Antibody Fv variants against a bacterial rRNA maturation factor

The target is a bacterial rRNA maturation factor: MIKVLVTKQSNYPVKVPAIKKKLADFFTQKGIVSDAEVTVAIVGEKKMKEIGAKYLKDGKLHNVLSFVAEDVKGKFVYPPDDKIRLGEIIVCYPVAVKESIEEGVLIDERVYELIEHGALHLLGFHHEDQV

The starting Fv, numbered sequentially along each chain, is: VH: QVQLVQSGAEVKKPGASVKVSCKASGYTFTKRTMHWVRQAPGQGLEWMGRISPNQGFTKYAPRLQDRVTMTRDTSTSTVYMELSSLRSEDTAVYYCARNGDGGTGMDYWGQGTTVTVSS VL: DVVMTQSPLSLPVTLGQPASISCKSSQSLEYYDGRYFLNWFQQRPGQSPRRLIYEVSNRDSGVPDRFSGSGSGTDFTLKISRVEAEDVGVYYCMQTVHEPYTFGQGTRLEIK

Here is the predicted structure of the unmutated complex.
């Protein structure tokens, strides 16, 4: 069973149950068959800049960031449960809105596309080339 | 002036693949989603899927998702649609169409590409 | 999938008379912000489709004001106040609220 935890920094109008289902299905399709957990955080611009500065040292505003459990430094000794911790996906909602307007997609669709992009990163898939 | 220019007509046998191109001009290519829509002879319009060229995000119609692939080349402002395992019922005119602002429908259309699948 | 049902499928009209095309969706086309993403397209013989109306009632640039759109929920209408010879073609409604995006079957407008 894949557990998806979603947190929102503000009352951003995202469809949390749909995100949980789609992302769990996505990981299942990618072959995650063990009990696993992933966190999705929906944040604003200020918080995303803070995360970028703290963890990437680049000061840039990102649309999505993801961190495998190892990236938070330190060995996580699992308590006596059998869950695999895949990591965290962080999406900047205001940037998702700007992109949705520019590219002509619905906000919910762009938010999930960013989440899925972050999920691919957690599984070790690299970015496509930037052009 | 927005323009979408598609590749020429194709004749294919069942089981083959076809790759149709759509070259965009007159706007910022990476700022607008591109759709593919097909129309069988004497029939209505069927949405096949979309590609967002900036990061290459795609979404396909469920009936086609196992056979369709959409890609883009931002250096040439071109999107591609590839349909594999062709059947006679895939005979159609294939259109690319640019998305309008804010999730609105397709405001500019290519001229269409006729794909004929015959044994 | 959201089914889009147009009526009539064939619409013979006398020049200068009004025409009305109905489009009904199997689900509400209201987006969570209150907008309805329902579009109308015209396809003249031998040509690519052309968008006429977006978001129910907004005419595209260059579309004559004799074309108007209306509706909400699941029921939408395209009206032509006075049909002209260049209006011959097939008209499609399309929704972009639910993926996959879906079109109506088309309405063939002809001059009788």
């Amino acid at each position: 069973m894949i557990k998806v935890l979603v947190t929102k920094q503000s009352n951003y109008p995202v469809k949390v149950p749909a995100i949980k289902k789609k992302l769990a299905d996505f990981f299942t399709q990618k072959g995650i068959v063990s009990d696993a957990e992933v966190t999705v955080a929906i944040v604003g611009e200020k918080k995303m800049k803070e995360i970028g500065a703290k963890y990437l040292k680049d000061g840039k505003l990102h649309n999505v960031l993801s961190f495998v459990a190892e990236d938070v430094k330190g060995k996580f000794v699992y308590p006596p449960d059998d869950k695999i911790r895949l990591g965290e996906i962080i999406v900047c909602y205001p940037v998702a809105v700007k992109e949705s307007i520019e590219e002509g997609v619905l906000i919910d669709e762009r938010v999930y596309e960013l989440i899925e992009h972050g999920a691919l990163h957690l599984l070790g898939f690299h970015h496509e080339d930037q052009v | 002036q927005v323009q979408l220019v598609q590749s020429g007509a194709e004749v294919k046998k069942p089981g083959a693949s076809v790759k149709v191109s759509c070259k965009a001009s007159g706007y910022t290519f990476t700022k607008r989603t591109m759709h593919w829509v097909r129309q069988a002879p004497g029939q209505g319009l069927e949405w096949m899927g979309r590609i967002s060229p900036n990061q290459g995000f795609t979404k396909y119609a469920p009936r086609l998702q196992d056979r369709v692939t959409m890609t883009r080349d931002t250096s040439t402002s071109t999107v591609y649609m590839e349909l594999s395992s062709l059947r006679s019922e895939d005979t159609a005119v294939y259109y690319c169409a640019r998305n309008g602002d804010g999730g609105t429908g397709m405001d500019y259309w290519g001229q269409g590409t006729t794909v004929t699948v015959s044994s | 999938d959201v089914v889009m049902t147009q009526s009539p499928l064939s619409l013979p009209v006398t020049l200068g008379q009004p025409a009305s095309i109905s489009c009904k969706s199997s689900q509400s086309l209201e987006y969570y912000d209150g907008r309805y993403f329902l579009n109308w397209f015209q396809q003249r013989p031998g040509q690519s489709p052309r968008r006429l109306i977006y978001e129910v009632s907004n005419r595209d640039s260059g579309v004559p004001d004799r074309f108007s759109g209306s509706g909400s929920g699941t029921d939408f209408t395209l009206k032509i106040s006075r049909v002209e010879a260049e209006d011959v073609g097939v008209y499609y409604c399309m929704q972009t609220v639910h993926e996959p995006y879906t079109f109506g079957q088309g309405t063939r407008l002809e001059i009788k």

All structures and binding effects here are model predictions, and experiments might show something different.

The first variant, heavy-chain K31S/Q55R, is predicted to bind more weakly than its parent, the starting design. In the parent, K31 in CDR-H1 makes a backbone-to-backbone hydrogen bond with target E103, and Q55 in CDR-H2 hydrogen-bonds to target N63. A long, charged arginine may not reproduce that amide contact, but the variant has no reliable placement and neither mutation can be singled out.

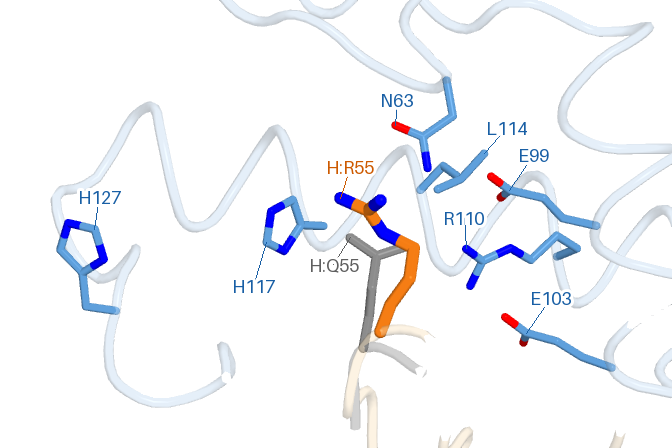
Heavy-chain Q55R, with the old side chain in gray, the new one in orange, and target residues including N63, E103 and R110 in blue. Here and below, any dashes link polar atoms that lie close in one sampled model; the text goes by what most predictions agree on, which may be fewer bonds.

The heavy-chain R32K/F57I variant is predicted to bind the target worse. R32 in CDR-H1 only grazes target E102 and E103, whereas F57 in CDR-H2 lies against the helical target residues R110, E113, L114 and H117. Losing the ring is the likelier cause, although the mutations come together and their new contacts are uncertain.

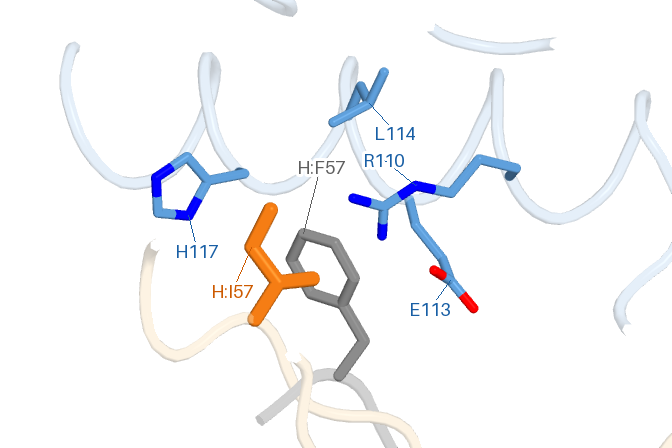
Heavy-chain F57I beside target R110, E113, L114 and H117.

Calculations indicate that heavy-chain T30G disfavors complex formation. T30 in CDR-H1 has only marginal contact with target E103, and the variant cannot be placed reliably, so contacts do not explain the result. Glycine may make the loop too flexible.

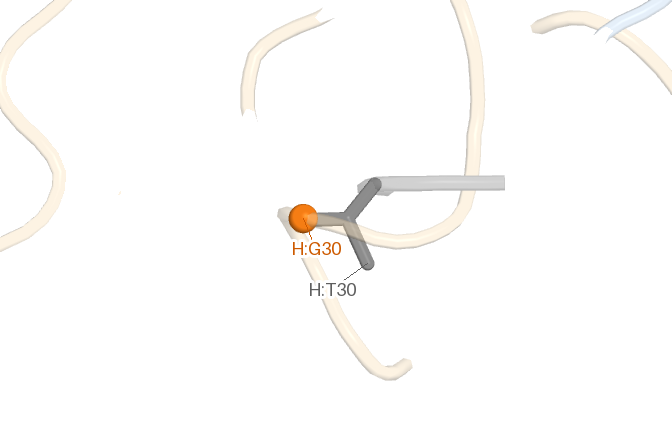
Heavy-chain T30G, with no target residue close enough to draw.

After heavy-chain T33N/G103E, the modelled interface is plausibly less stable. T33 in CDR-H1 hydrogen-bonds to the backbone of target E103 through both its own backbone and its hydroxyl, and rests against target V105. G103 in CDR-H3 skims target G104, V105 and L106. Asparagine may fit the threonine site poorly, or glutamate may be unwelcome beside that nonpolar loop; no dependable structure separates these possibilities.

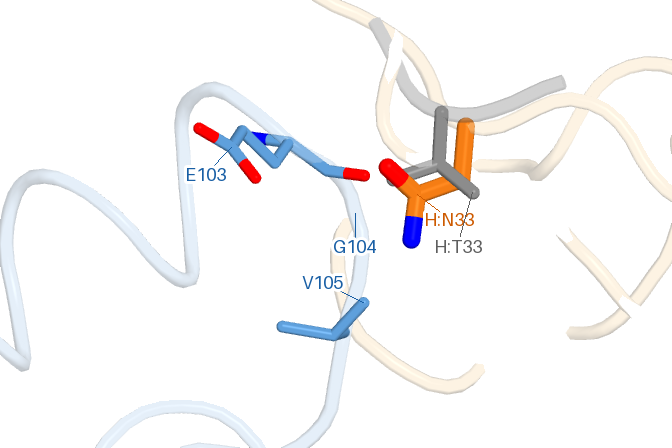
Heavy-chain T33N beside target E103, G104 and V105.

For heavy-chain F57I alone, the prediction is a setback. This mutation is therefore costly even without heavy-chain R32K. Where the isoleucine settles is unclear, but a smaller, branched side chain probably cannot cover the target helix from R110 to H117 as the flat ring does.

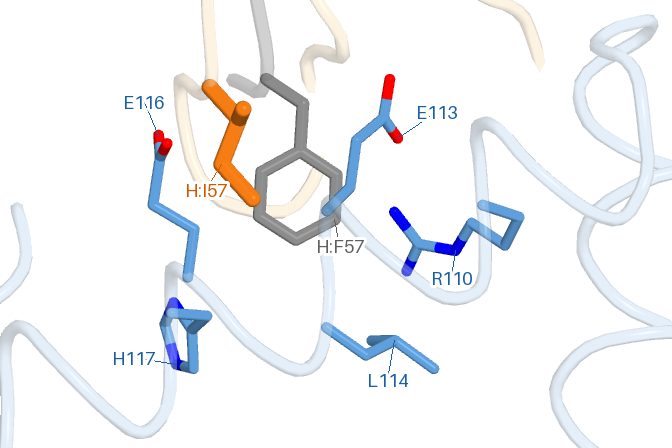
Heavy-chain F57I beside target R110, E113, L114, E116 and H117.

With heavy-chain T30Y and light-chain Y31I, the binder is expected to hold the target less tightly. T30 is peripheral, while Y31 in CDR-L1 leans on target L106 and hydrogen-bonds to the backbone of target I107. The isoleucine side chain cannot make that bond, though the bulky new heavy-chain tyrosine could also contribute. The bound arrangement is unresolved.

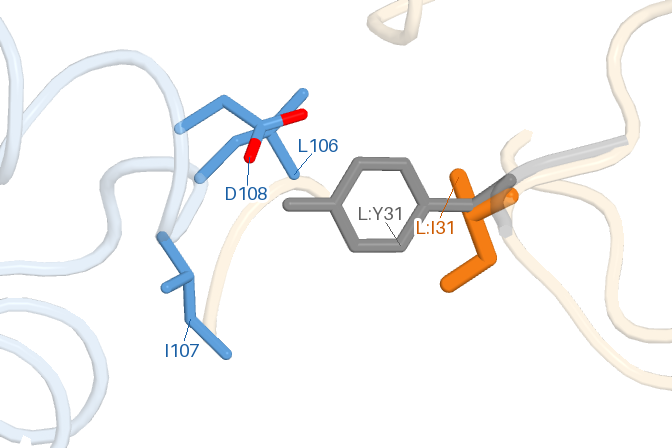
Light-chain Y31I laid onto the parent's pose, beside target L106, I107 and D108.

Heavy-chain T33S gives a binder computed to bind more weakly than the parent. Serine keeps a hydroxyl that could reach the backbone of target E103, but lacks the methyl group of threonine. With no trustworthy pose, one can only infer that the methyl helps by meeting target V105 or orienting the hydroxyl.

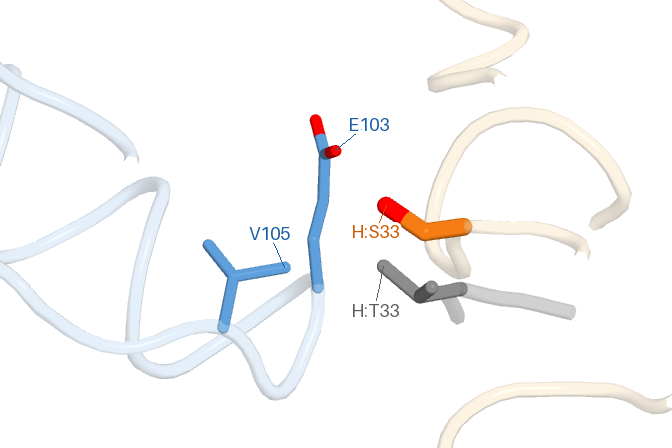
Heavy-chain T33S beside target E103 and V105.

The heavy-chain S52T variant binds the target worse in the model. S52 in CDR-H2 hydrogen-bonds to target R110. Threonine also offers a hydroxyl, so its extra methyl may crowd the site or turn that group away, although its actual contacts are uncertain.

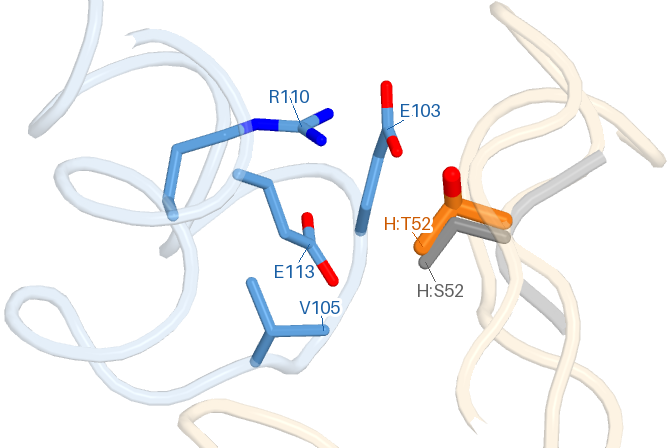
Heavy-chain S52T beside target E103, V105, R110 and E113.

Calculations indicate that light-chain Y31M makes complex formation less favorable. Methionine could in principle lie against target L106, but it has neither the rigid ring nor the hydroxyl that bonds to the backbone of target I107. The model finds no convincing placement, and the starting design remains the parent.

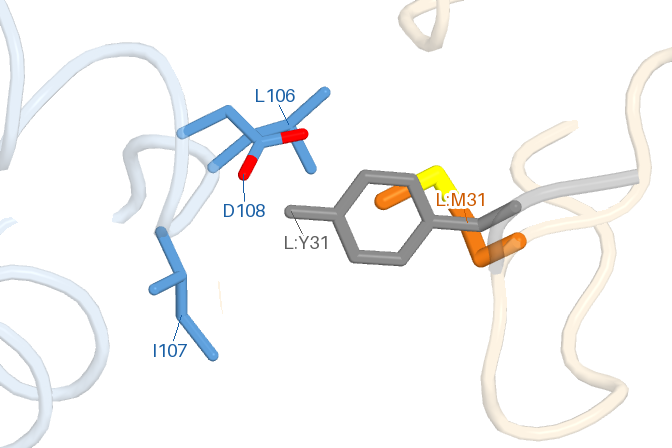
Light-chain Y31M laid onto the parent's pose, beside target L106, I107 and D108.

After heavy-chain G103P, the modelled interface is plausibly more stable. Where glycine only skims target G104 to L106, proline packs against L106, adding nonpolar surface and probably stiffening CDR-H3. Heavy-chain G102 gains a backbone hydrogen bond with target I101, and heavy-chain K59 replaces heavy-chain R50 in a salt bridge to target E109. Light-chain Y32 and F37 lose their packing against target P13 and L106, respectively. This variant becomes the parent.

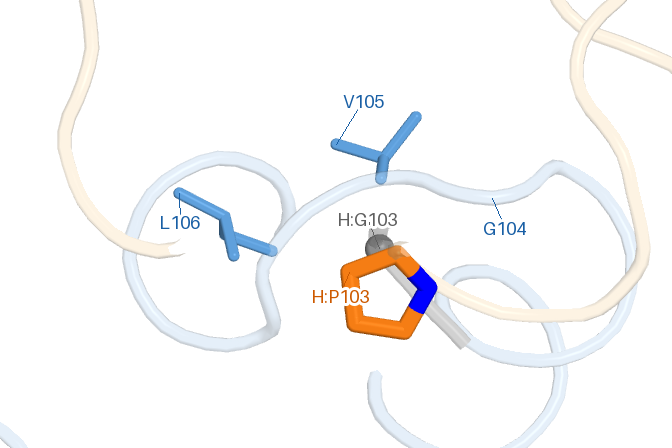
Heavy-chain G103P beside target G104, V105 and L106.

For heavy-chain N54R, the prediction is a large improvement. The CDR-H2 asparagine hardly reaches target E103, whereas arginine forms salt bridges with both E102 and E103. Its length and positive charge appear to suit this acidic end of a target helix. N54R is carried forward alongside G103P.

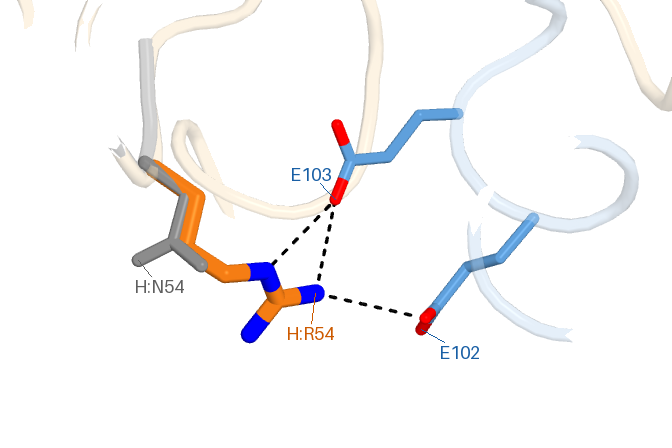
Heavy-chain N54R beside target E102 and E103.

With heavy-chain G100P, the binder is expected to hold the target far less tightly. This CDR-H3 glycine only brushes target G104, and proline does no more than brush E103 and G104. Heavy-chain R54 gains packing against target E103, while light-chain E99 loses it against target L106. These small shifts do not explain so large a drop; the loop may need a backbone shape that proline cannot adopt.

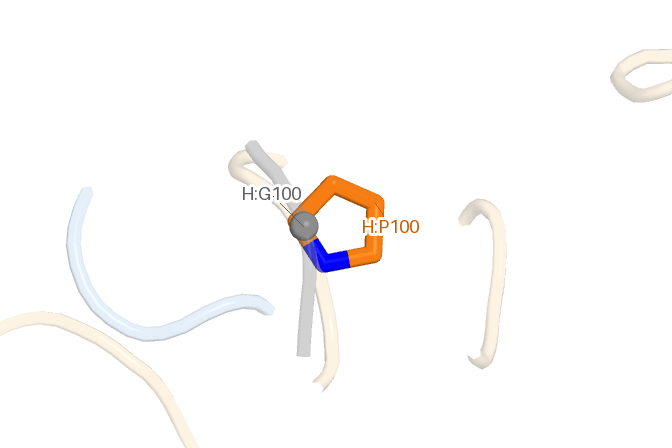
Heavy-chain G100P, with no target residue near enough to be shown.

Heavy-chain R32S with light-chain Y31L is computed to bind far more weakly than the parent. Serine, like the arginine before it, only grazes target E103. Leucine still meets target L106 but loses the tyrosine's packing and hydrogen bond with target I107. Again heavy-chain R54 settles against target E103 and light-chain E99 comes off target L106. The loss at I107 fits the other light-chain Y31 replacements, though R32S may share the blame.

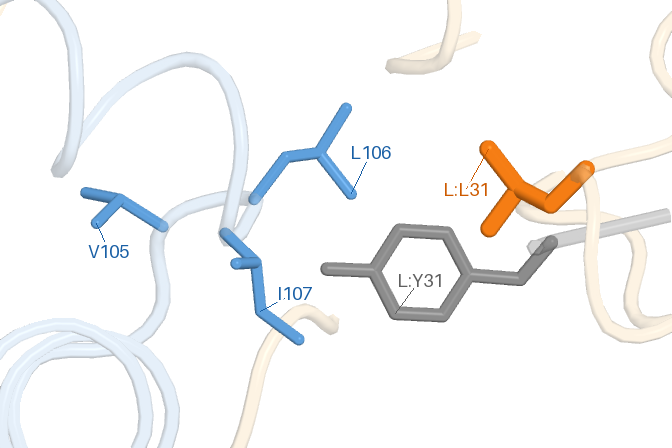
Light-chain Y31L beside target V105, L106 and I107.

The heavy-chain S52R variant is predicted to bind the target far worse. Arginine forms salt bridges with target E103, E109 and E113, but puts a positive charge beside target R110, the serine's former hydrogen-bond partner. Heavy-chain R50 trades target E113 for E109 and leaves V105, while heavy-chain R54 loses its bridge to target E102 and also nears R110. Heavy-chain Q55 gains a hydrogen bond to target E103. Repulsion and displaced neighbors seem to outweigh the new bonds.

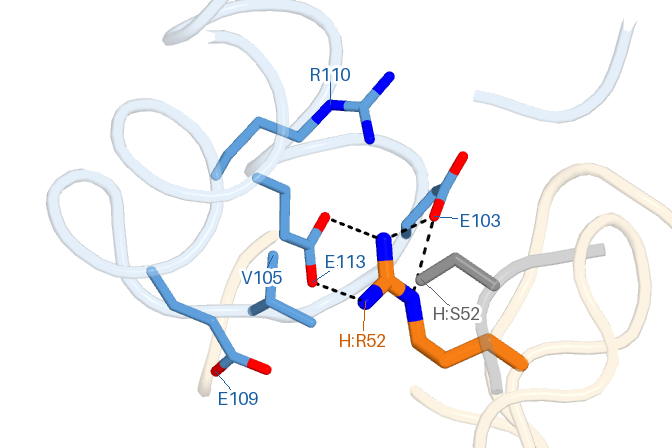
Heavy-chain S52R beside target E103, V105, E109, R110 and E113.

Calculations indicate that heavy-chain R32K with light-chain Y32R favors complex formation. The lysine hydrogen-bonds to the backbone of target E102, a residue the old arginine only grazes. In CDR-L1, the new arginine keeps the tyrosine's packing against target I107 and adds a hydrogen bond to target Y93 and a salt bridge to target D108. Either mutation could account for the gain, and both are kept.

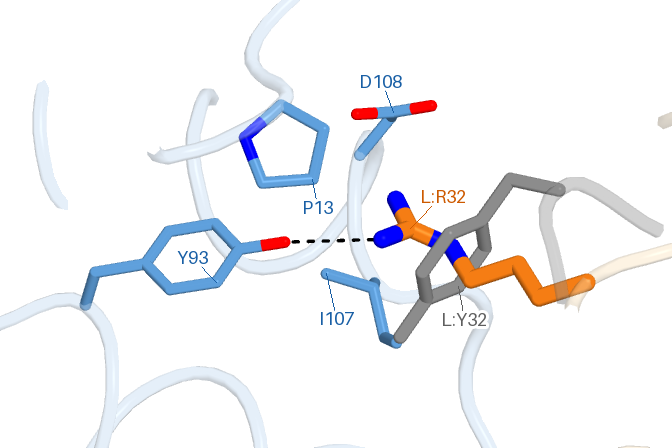
Light-chain Y32R beside target P13, Y93, I107 and D108.

The best design overall carries heavy-chain R32K/N54R/G103P and light-chain Y32R, and is predicted to bind far better than the start, with a confidently modelled interface. Its sequence is: VH: QVQLVQSGAEVKKPGASVKVSCKASGYTFTKKTMHWVRQAPGQGLEWMGRISPRQGFTKYAPRLQDRVTMTRDTSTSTVYMELSSLRSEDTAVYYCARNGDGPTGMDYWGQGTTVTVSS VL: DVVMTQSPLSLPVTLGQPASISCKSSQSLEYRDGRYFLNWFQQRPGQSPRRLIYEVSNRDSGVPDRFSGSGSGTDFTLKISRVEAEDVGVYYCMQTVHEPYTFGQGTRLEIK

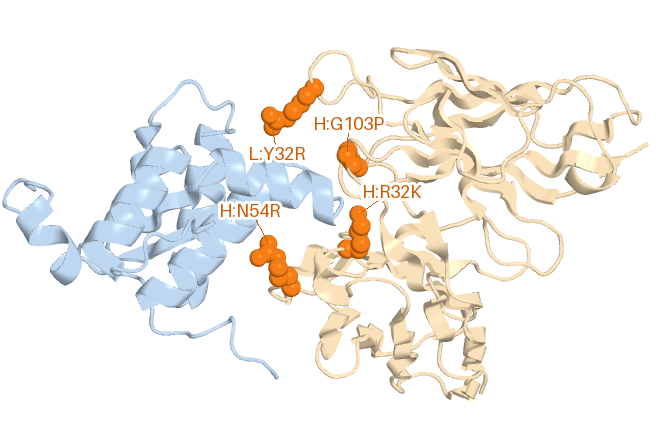
The final complex, with the target in pale blue, the binder in pale orange, and side chains that differ from the start as orange spheres.

The predictions favor a binder that fits closely around the target's G104 to L106 loop and its flanking helices. On the heavy chain, that means threonine at 33 for the target E103 backbone and V105, a small serine at 52 for target R110, an aromatic ring at 57 across target R110 to H117, and proline at 103 against target L106. On the light chain, it means tyrosine at 31, providing both packing and a hydrogen bond at target L106 and I107.

Around this core, the predictions favor long, basic side chains that reach acidic residues. The clearest case is heavy-chain R54, which bridges target E99 and E103 in the final model. Heavy-chain K31, R50 and K59 pair with target E102, E113 and E109, respectively, and light-chain R32 pairs with target D108.

The predictions disfavor extra bulk at heavy-chain 52, especially a positive charge there beside target R110, even when it adds salt bridges. They also disfavor aliphatic replacements for heavy-chain F57 or light-chain Y31, trimming heavy-chain T33 to serine, glycine at heavy-chain 30, and proline at heavy-chain 100.